Side chains for a minibinder against a Bacteroidales SiaC family protein

A binder at this site has to cover exposed leucine and methionine side chains that lie among lysines, an arginine and several acidic residues. Burying nonpolar surface is generally favorable, but taking water away from the neighboring charges has a cost. The site is a mostly helical face of a SiaC family regulatory phosphoprotein domain-containing protein from Bacteroidales, and the 65-residue minibinder meets it with two helices.

Target sequence: MDKLFWEGTETTPQVLLDPESQKYEIKGRSFPEDPVEFYQPIFEWIDNNLPEIDHKIIMDMYIEYFNSSSNRMILLIMKKLEEHLMHGKDIHIKWNYDDEEVLGDGQMYSSLIKIPFELNEVSV

Starting binder sequence: MSEEERERLEEIAEALREILRRQLDEILDAIEDPDVSEEELDALMAKFDATLKVYIRVMKRLAEQ

Backbone model:
Amino acid sequence: MDKLFWEGTETTPQVLLDPESQKYEIKGRSFPEDPVEFYQPIFEWIDNNLPEIDHKIIMDMYIEYFNSSSNRMILLIMKKLEEHLMHGKDIHIKWNYDDEEVLGDGQMYSSLIKIPFELNEVSV
Amino acid sequence: MSEEERERLEEIAEALREILRRQLDEILDAIEDPDVSEEELDALMAKFDATLKVYIRVMKRLAEQ
Repeated sequence: MDKLFWEGTETTPQVLLDPESQKYEIKGRSFPEDPVEFYQPIFEWIDNNLPEIDHKIIMDMYIEYFNSSSNRMILLIMKKLEEHLMHGKDIHIKWNYDDEEVLGDGQMYSSLIKIPFELNEVSV
Repeated sequence: MSEEERERLEEIAEALREILRRQLDEILDAIEDPDVSEEELDALMAKFDATLKVYIRVMKRLAEQ
């Protein structure tokens, strides 16, 4: 099982997918120039690594700002995780929010994705 | 809004959710398919975006009390 880690930038989130520490985090701002290119390694990581993970996975997400193209990529990540949940993996999504717009995004995702969601208010 | 209007909007929302979920599956398959061009993927994304805009409007109307 491999660890995936990128530091965040002004336009791309930090990504940490680490089975050893059991931390699965996507946090920051997301408006990459090429969203498919940025997010595609995450899809590959999920398909290559999740089949071998036996513990509960909490995908901990805190996207402070993202454009519409990143919004679609986030939904696609969640849809990919749902496929693994349907094959018996124990997966939850933790959606952190600090305002009503980000809360609304999480509520919309929860209405479309059949993974248990926790909507978590974050104090700044 | 009336109960009848709410029920109609809820039915529309459910239909749109099913469409959106199929569109997401299409896009996910396309991203993983090396034979799918960037142009083809962009078209799938645009189709999803158009459907999502309608869904968001319906959900906003349902949220109005």

All structures and outcomes here come from computation, and none has been measured. Every mutation is in the binder, and each design is built on the running best and compared with it.

Mutating tyrosine 55 to serine is predicted to be deleterious. On the binder's second helix, Tyr55 hydrogen bonds to target Ser111 and rests against target Leu112. Serine holds no lasting contact, probably because its hydroxyl sits on too short a side chain and there is no ring to cover the leucine.

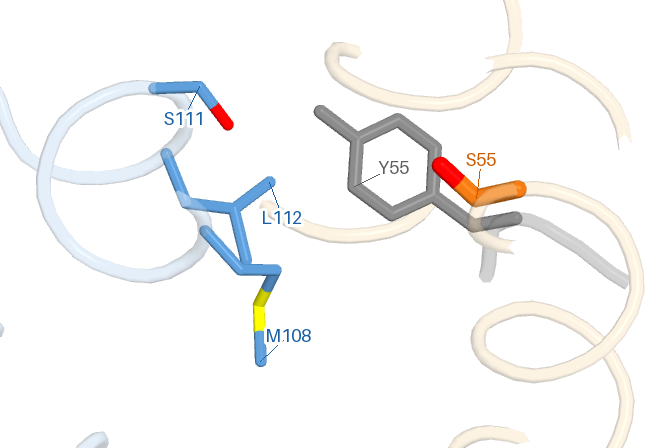
Tyrosine 55 to serine near target Met108, Ser111 and Leu112, with the old side chain gray, the new one orange and target residues blue. Dashes in these pictures mark polar contacts in a single prediction; a bond that most other predictions lack is treated as absent in the text.

The design with methionine 45 to glutamine scores below the starting binder. Both side chains lie against target Arg72 from the second helix, but the amide forms no hydrogen bond there, so it may lose water without compensation. Binder Arg21 and Leu28 also lose their packing against target Lys79.

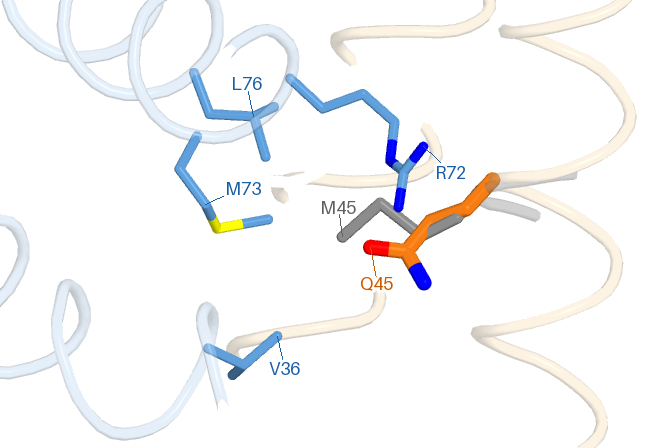
Methionine 45 to glutamine beside target Arg72 and Met73.

Together, arginine 17 to histidine, leucine 24 to histidine, isoleucine 27 to phenylalanine and phenylalanine 48 to tyrosine score far below the running best. Between them, the original residues cover target Leu112, Leu76, Leu75 and Arg72. The variant cannot be placed reliably, so a poor match of polar or bulky groups to these leucines is only a possible cause.

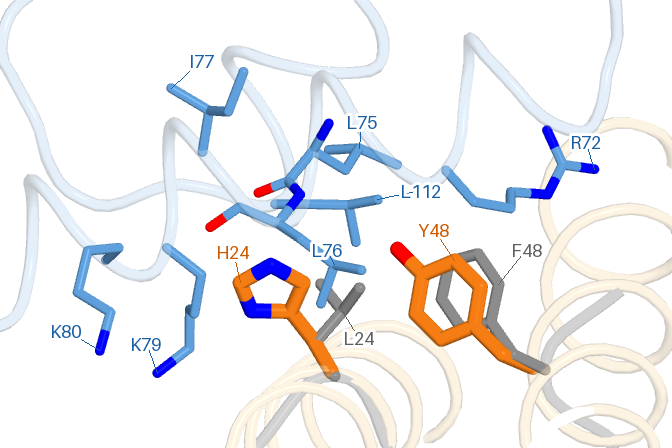
Leucine 24 to histidine and phenylalanine 48 to tyrosine, overlaid on the earlier pose near target Arg72, Leu75 and Leu76.

On the first helix, arginine 21 to leucine, leucine 24 to glutamate, aspartate 25 to threonine and isoleucine 27 to lysine are predicted to be strongly deleterious as a set. No dependable binding geometry emerges. The mutations remove the salt-bridge partners of target Glu82 and Lys79 and put charges where nonpolar side chains meet target Leu76, either of which could hurt.

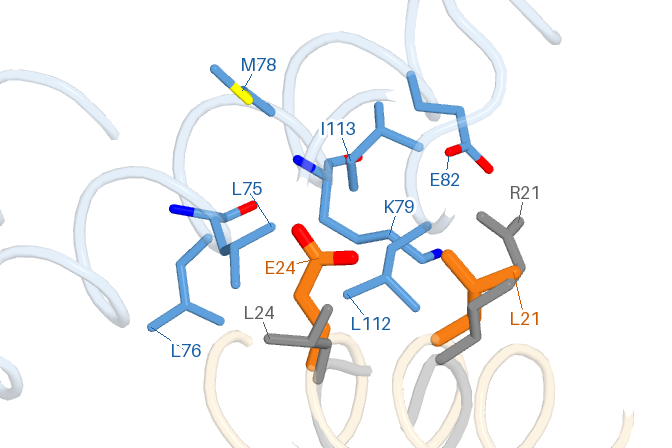
Arginine 21 to leucine and leucine 24 to glutamate, overlaid on the earlier pose near target Leu76, Lys79 and Glu82.

Leucine 41 to aspartate is predicted to be neutral and is not kept. The leucine only grazes target Val36, and the aspartate has no persistent partner. This second-helix position seems peripheral enough for a charge to stay in water.

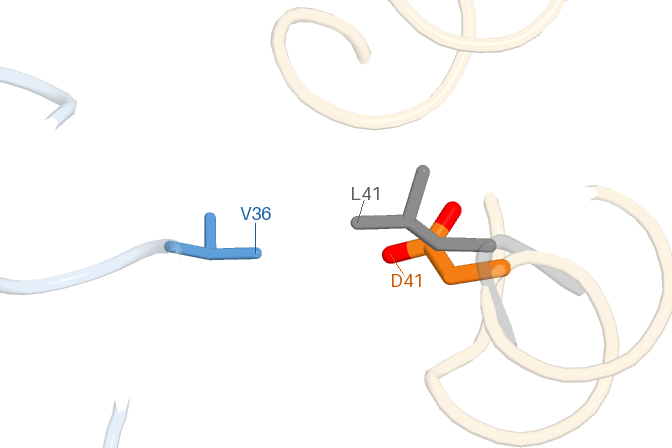
Leucine 41 to aspartate near target Val36.

A design combining aspartate 42 to glycine, lysine 47 to alanine, leucine 52 to tyrosine and isoleucine 56 to valine scores above the running best, and all four mutations carry forward. Whereas Leu52 lies against target Met108, Tyr52 reaches target Leu75 and Leu112, and binder Val56 and Met59 take over the methionine. Positions 42 and 47 make no regular contact before or after. Wider nonpolar coverage by the second helix may explain the gain, though no mutation can be credited alone.

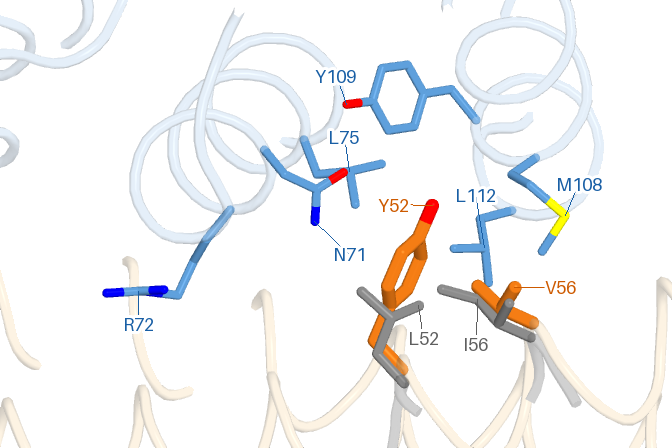
Leucine 52 to tyrosine and isoleucine 56 to valine near target Leu75, Met108 and Leu112.

With arginine 21 to tyrosine, leucine 28 to glutamate, tyrosine 52 to histidine and tyrosine 55 to methionine, the design scores far below the running best. Glu28 forms salt bridges with target Lys79 and Lys80 but gives up the leucine's packing, including that on target Leu76. His52 and Met55 touch only target Met108, and the hydrogen bond to target Ser111 disappears. The new ion pairs apparently cannot repay these losses.

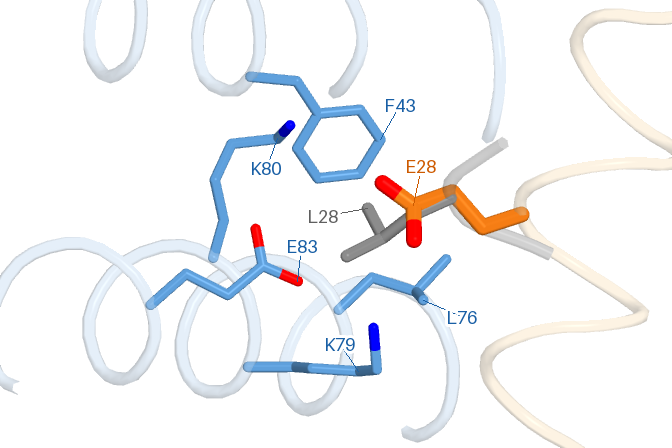
Leucine 28 to glutamate among target Leu76, Lys79 and Lys80.

The combination of arginine 21 to asparagine, leucine 28 to methionine, tyrosine 52 to methionine and tyrosine 55 to histidine is predicted to be deleterious. Asn21 hydrogen bonds to target Lys79 and the Leu112 backbone, and Met28 covers target Phe43, Leu76 and Lys80. The cost more likely lies on the second helix: Met52 moves onto target Met108, binder Val56 and Met59 leave it, and His55 lacks the bond to target Ser111.

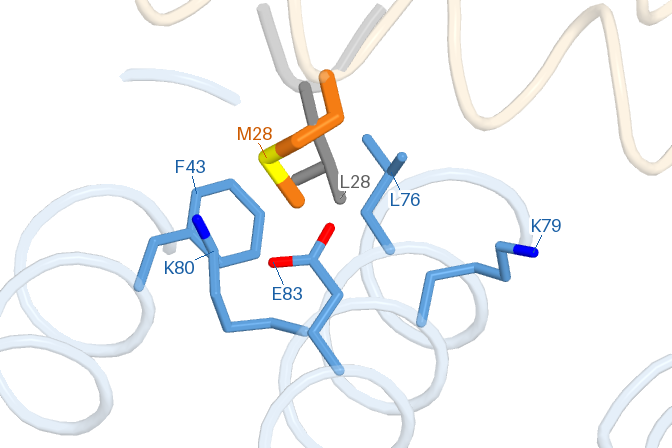
Leucine 28 to methionine near target Phe43, Leu76 and Lys80.

Isoleucine 27 to phenylalanine, leucine 28 to lysine, phenylalanine 48 to valine and aspartate 49 to asparagine give a design that scores far below the running best. Phe27 still meets target Leu76. Lys28 leaves that leucine and pairs with target Glu83, but sits near the positive target Lys80. Val48 no longer reaches target Leu75, and Asn49 reduces a salt bridge with target Arg72 to a hydrogen bond. Both packing and charge probably contribute.

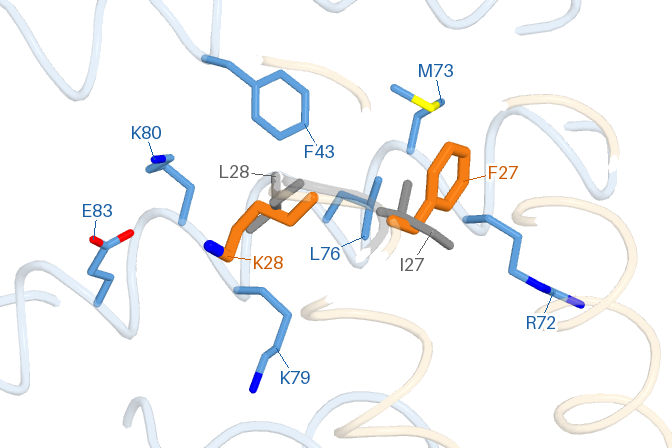
Leucine 28 to lysine and isoleucine 27 to phenylalanine near target Leu76, Lys80 and Glu83.

Methionine 45 to glutamine, now made in the binder carrying Tyr52, scores above the running best and is kept. This time the amide hydrogen bonds to target Arg72 as well as lying against it, and binder Arg21 regains a salt bridge with target Glu82. The same mutation is deleterious in the starting binder, which suggests that glutamine pays here only when its surroundings let it find a polar partner.

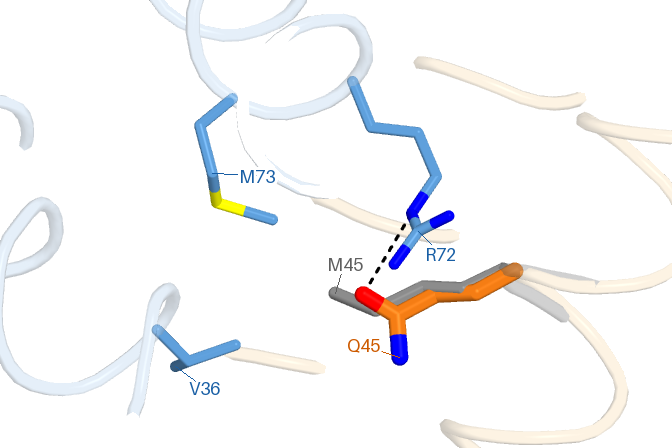
Methionine 45 to glutamine with target Val36, Arg72 and Met73.

A design with arginine 21 to methionine, leucine 28 to isoleucine, aspartate 49 to tryptophan and tyrosine 52 to arginine scores below the running best. Met21 and Trp49 cannot keep the salt bridges to target Glu82 and Arg72. Arg52, replacing a tyrosine that makes only light contacts at this stage, pairs with target Asp105. The binder shifts, and although Ile28 still covers target Leu76, binder Leu24 leaves it. The new contacts seem to come at the expense of the original fit.

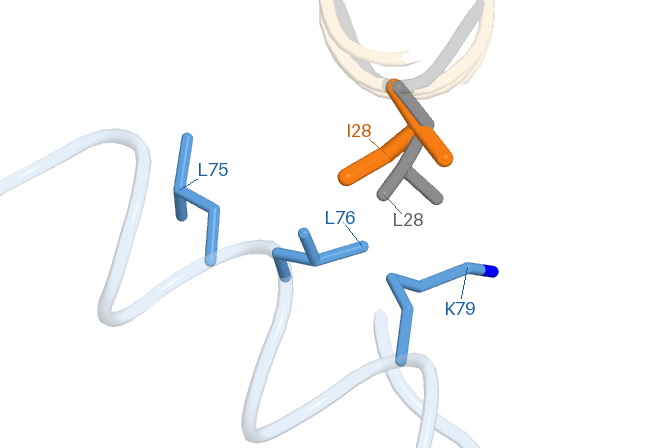
Leucine 28 to isoleucine near target Leu75, Leu76 and Lys79, with the old binder overlaid on the new pose.

Leucine 24 to histidine, glutamine 45 to leucine, tyrosine 52 to arginine and tyrosine 55 to glutamine are jointly predicted to be strongly deleterious. The binder adopts a different placement. Position 24 moves from target Leu75 and Leu76 to Leu112, and position 45 from target Arg72 to Leu75 and Met108. Arg52 meets target Gln107, while Gln55 has no stable partner. Too many anchors may have changed to hold the earlier arrangement.

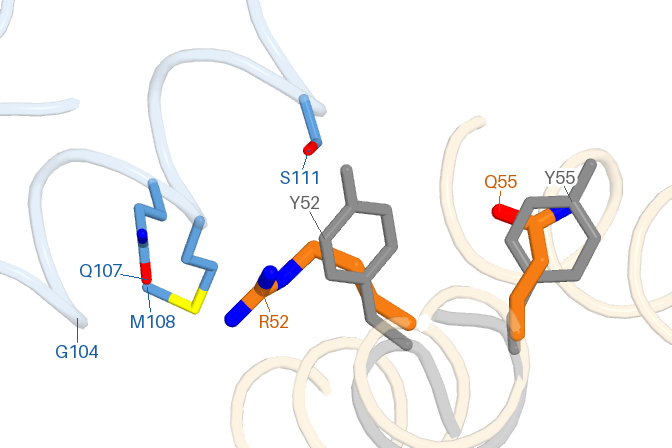
Tyrosine 52 to arginine and tyrosine 55 to glutamine near target Gln107, Met108 and Ser111, with the old binder overlaid on the new pose.

The set of arginine 21 to histidine, leucine 24 to methionine, aspartate 35 to lysine and glutamate 38 to lysine is predicted to be beneficial and joins the running best. Met24 keeps the contacts with target Leu75 and Leu76 and extends to target Lys79 and Leu112. His21 retains the bond to the target Leu112 backbone and hydrogen bonds to target Lys79. It gives up the arginine's salt bridge but probably eases repulsion from target Lys79 and Lys114. Neither new lysine consistently touches the target, and the four contributions cannot be separated.

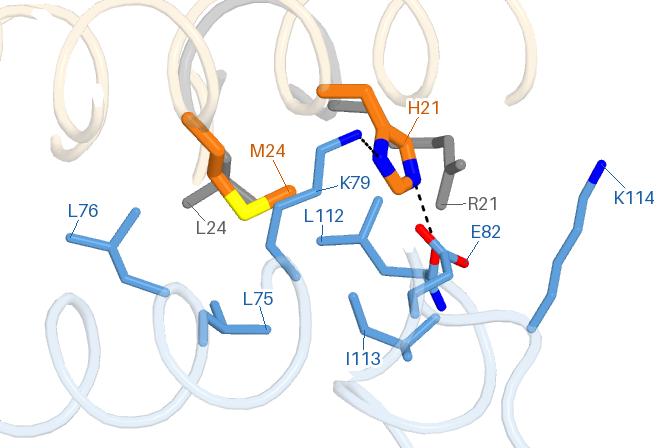
Arginine 21 to histidine and leucine 24 to methionine near target Leu75, Leu76, Lys79 and Leu112.

Changing arginine 17 to glutamate, histidine 21 to tyrosine, aspartate 49 to tyrosine and methionine 59 to tyrosine yields a design scoring far below the running best. Glu17 still meets target Leu112, and Tyr59 adds a bond to the target Gln107 backbone. However, Tyr21 loses the hydrogen bond to target Lys79, Tyr49 lies against target Arg72 without pairing its charge, and binder Met24 leaves target Leu112. These exchanges do not clearly explain so large a drop.

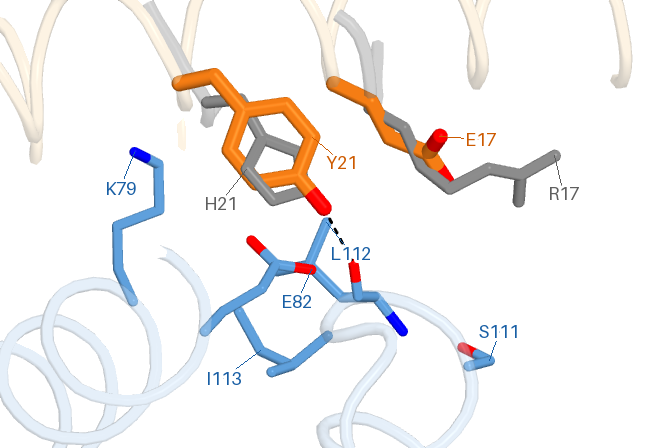
Histidine 21 to tyrosine and arginine 17 to glutamate near target Lys79, Glu82 and Leu112.

Methionine 24 to glutamine, leucine 28 to tyrosine, aspartate 49 to valine and valine 56 to threonine together score far below the running best. The modelled complex is too uncertain to give new contacts. Plausible costs are added polarity facing target Leu76 and Met108 and the removal of the acid that pairs with target Arg72.

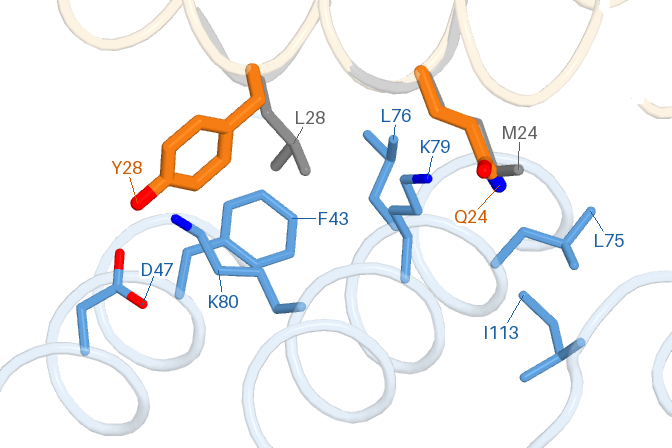
Methionine 24 to glutamine and leucine 28 to tyrosine, overlaid on the earlier pose near target Phe43, Leu76 and Lys79.

On its own, tyrosine 52 to aspartate is predicted to be strongly deleterious. The ring covers target Leu75 and Met108, whereas aspartate merely brushes target Asn71 and Leu75. A short, charged side chain probably leaves this nonpolar patch uncovered and is itself costly to shield from water.

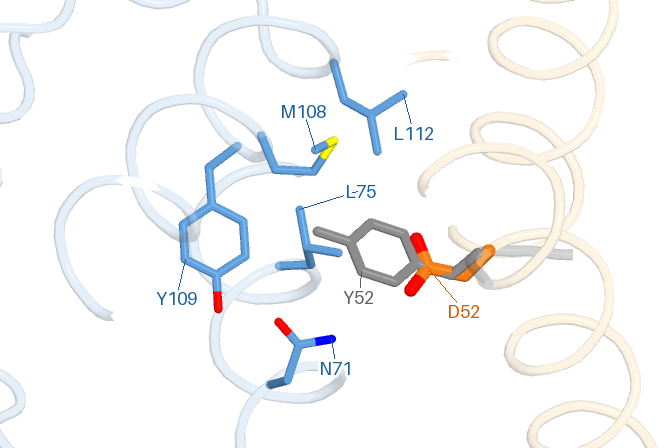
Tyrosine 52 to aspartate among target Asn71, Leu75 and Met108.

The design carrying glutamate 32 to glutamine, leucine 41 to proline, glutamine 45 to tyrosine and aspartate 49 to serine scores below the running best. Gln32 hydrogen bonds to target Asp47 and Lys80, replacing a like-charge approach and a salt bridge. Tyr45 turns to target Met73 and Ser49 hardly reaches target Arg72, so that arginine loses both polar partners. This is a likely cost, though Pro41, which sits clear of the target, may also disturb its helix.

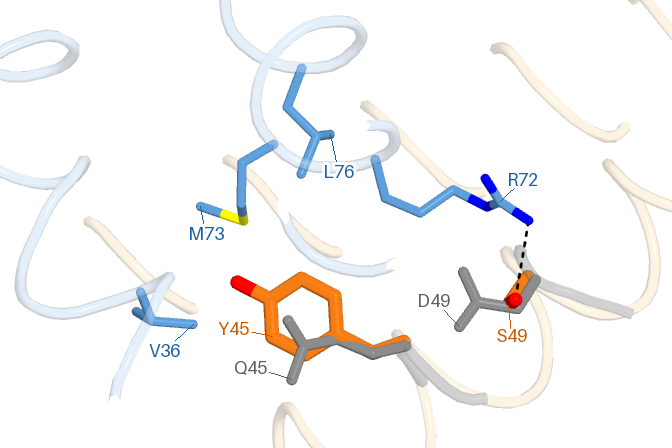
Glutamine 45 to tyrosine and aspartate 49 to serine near target Arg72 and Met73.

Isoleucine 27 to leucine scores level with the running best, and isoleucine stays. Both isomers rest on target Leu76, suggesting that either aliphatic shape serves. Binder Gln45 loses its hydrogen bond to target Arg72, while binder Asp49 gains packing there.

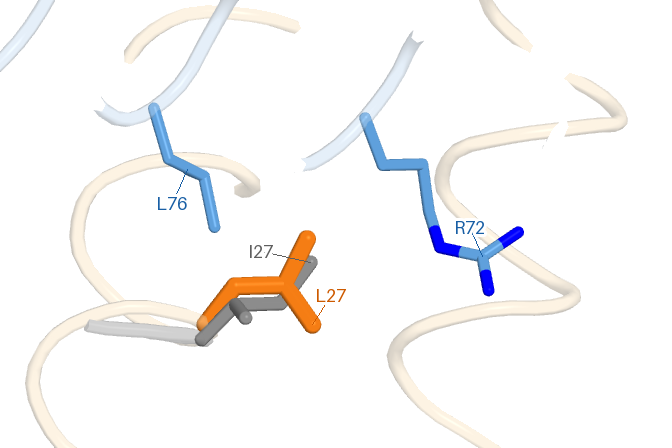
Isoleucine 27 to leucine beside target Arg72 and Leu76.

Combining histidine 21 to aspartate, methionine 24 to glutamate, leucine 28 to phenylalanine and tyrosine 52 to serine is predicted to be strongly deleterious. The variant has no trustworthy placement. Met24 and Tyr52 both cover target Leu75 in the running best, so an acid and a small polar residue in their places plausibly undo the nonpolar center of the interface.

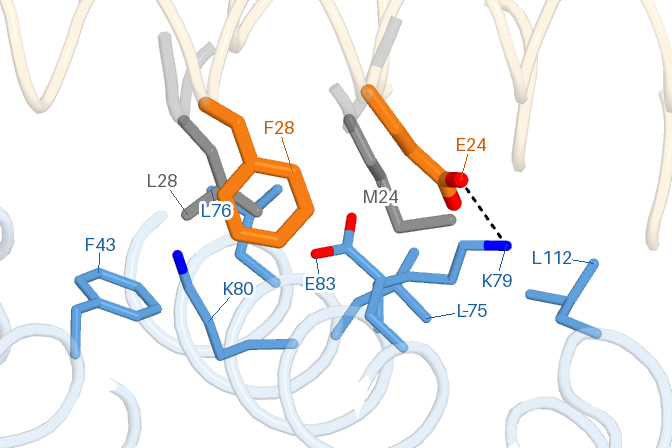
Methionine 24 to glutamate and leucine 28 to phenylalanine, overlaid on the earlier pose near target Phe43, Leu75 and Leu76.

The best design overall is the one that introduces His21, Met24, Lys35 and Lys38, on top of Gly42, Gln45, Ala47, Tyr52 and Val56. It scores far above the starting binder, and its interface is predicted with confidence.

Final binder sequence: MSEEERERLEEIAEALREILHRQMDEILDAIEDPKVSKEELGALQAAFDATYKVYVRVMKRLAEQ

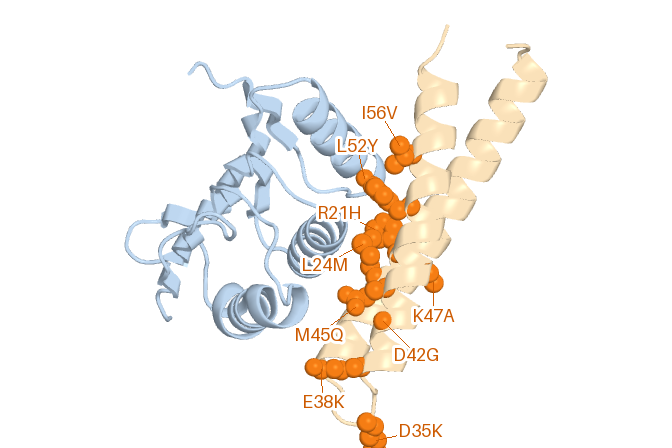
The final complex, with the target pale blue, the binder pale orange and side chains that differ from the start as orange spheres.

The predictions favor a binder that lays nonpolar side chains across target Phe43, Leu75, Leu76, Met108 and Leu112. On the binder's first helix, that means methionine at 24, isoleucine or leucine at 27 and leucine at 28, flanked by Leu20 and Ile31. On the second, it means Phe48, Tyr52 and Tyr55, with Val56 and Met59 over target Met108. Single mutations support both tyrosines, and Tyr55 also hydrogen bonds to target Ser111. Most other preferences are inferred from contacts and grouped mutations.

Around this center, the predictions favor matched polar partners: binder His21 and Asp25 for target Lys79, and binder Asp49 and Gln45 for target Arg72, the glutamine apparently only where it can hydrogen bond. Peripheral position 41 tolerates an acid. The changes to avoid are shrinking either tyrosine to a small polar residue and, on the evidence of grouped mutations, placing a polar or charged residue at 24, putting a charge at 28 or removing the acid at 49.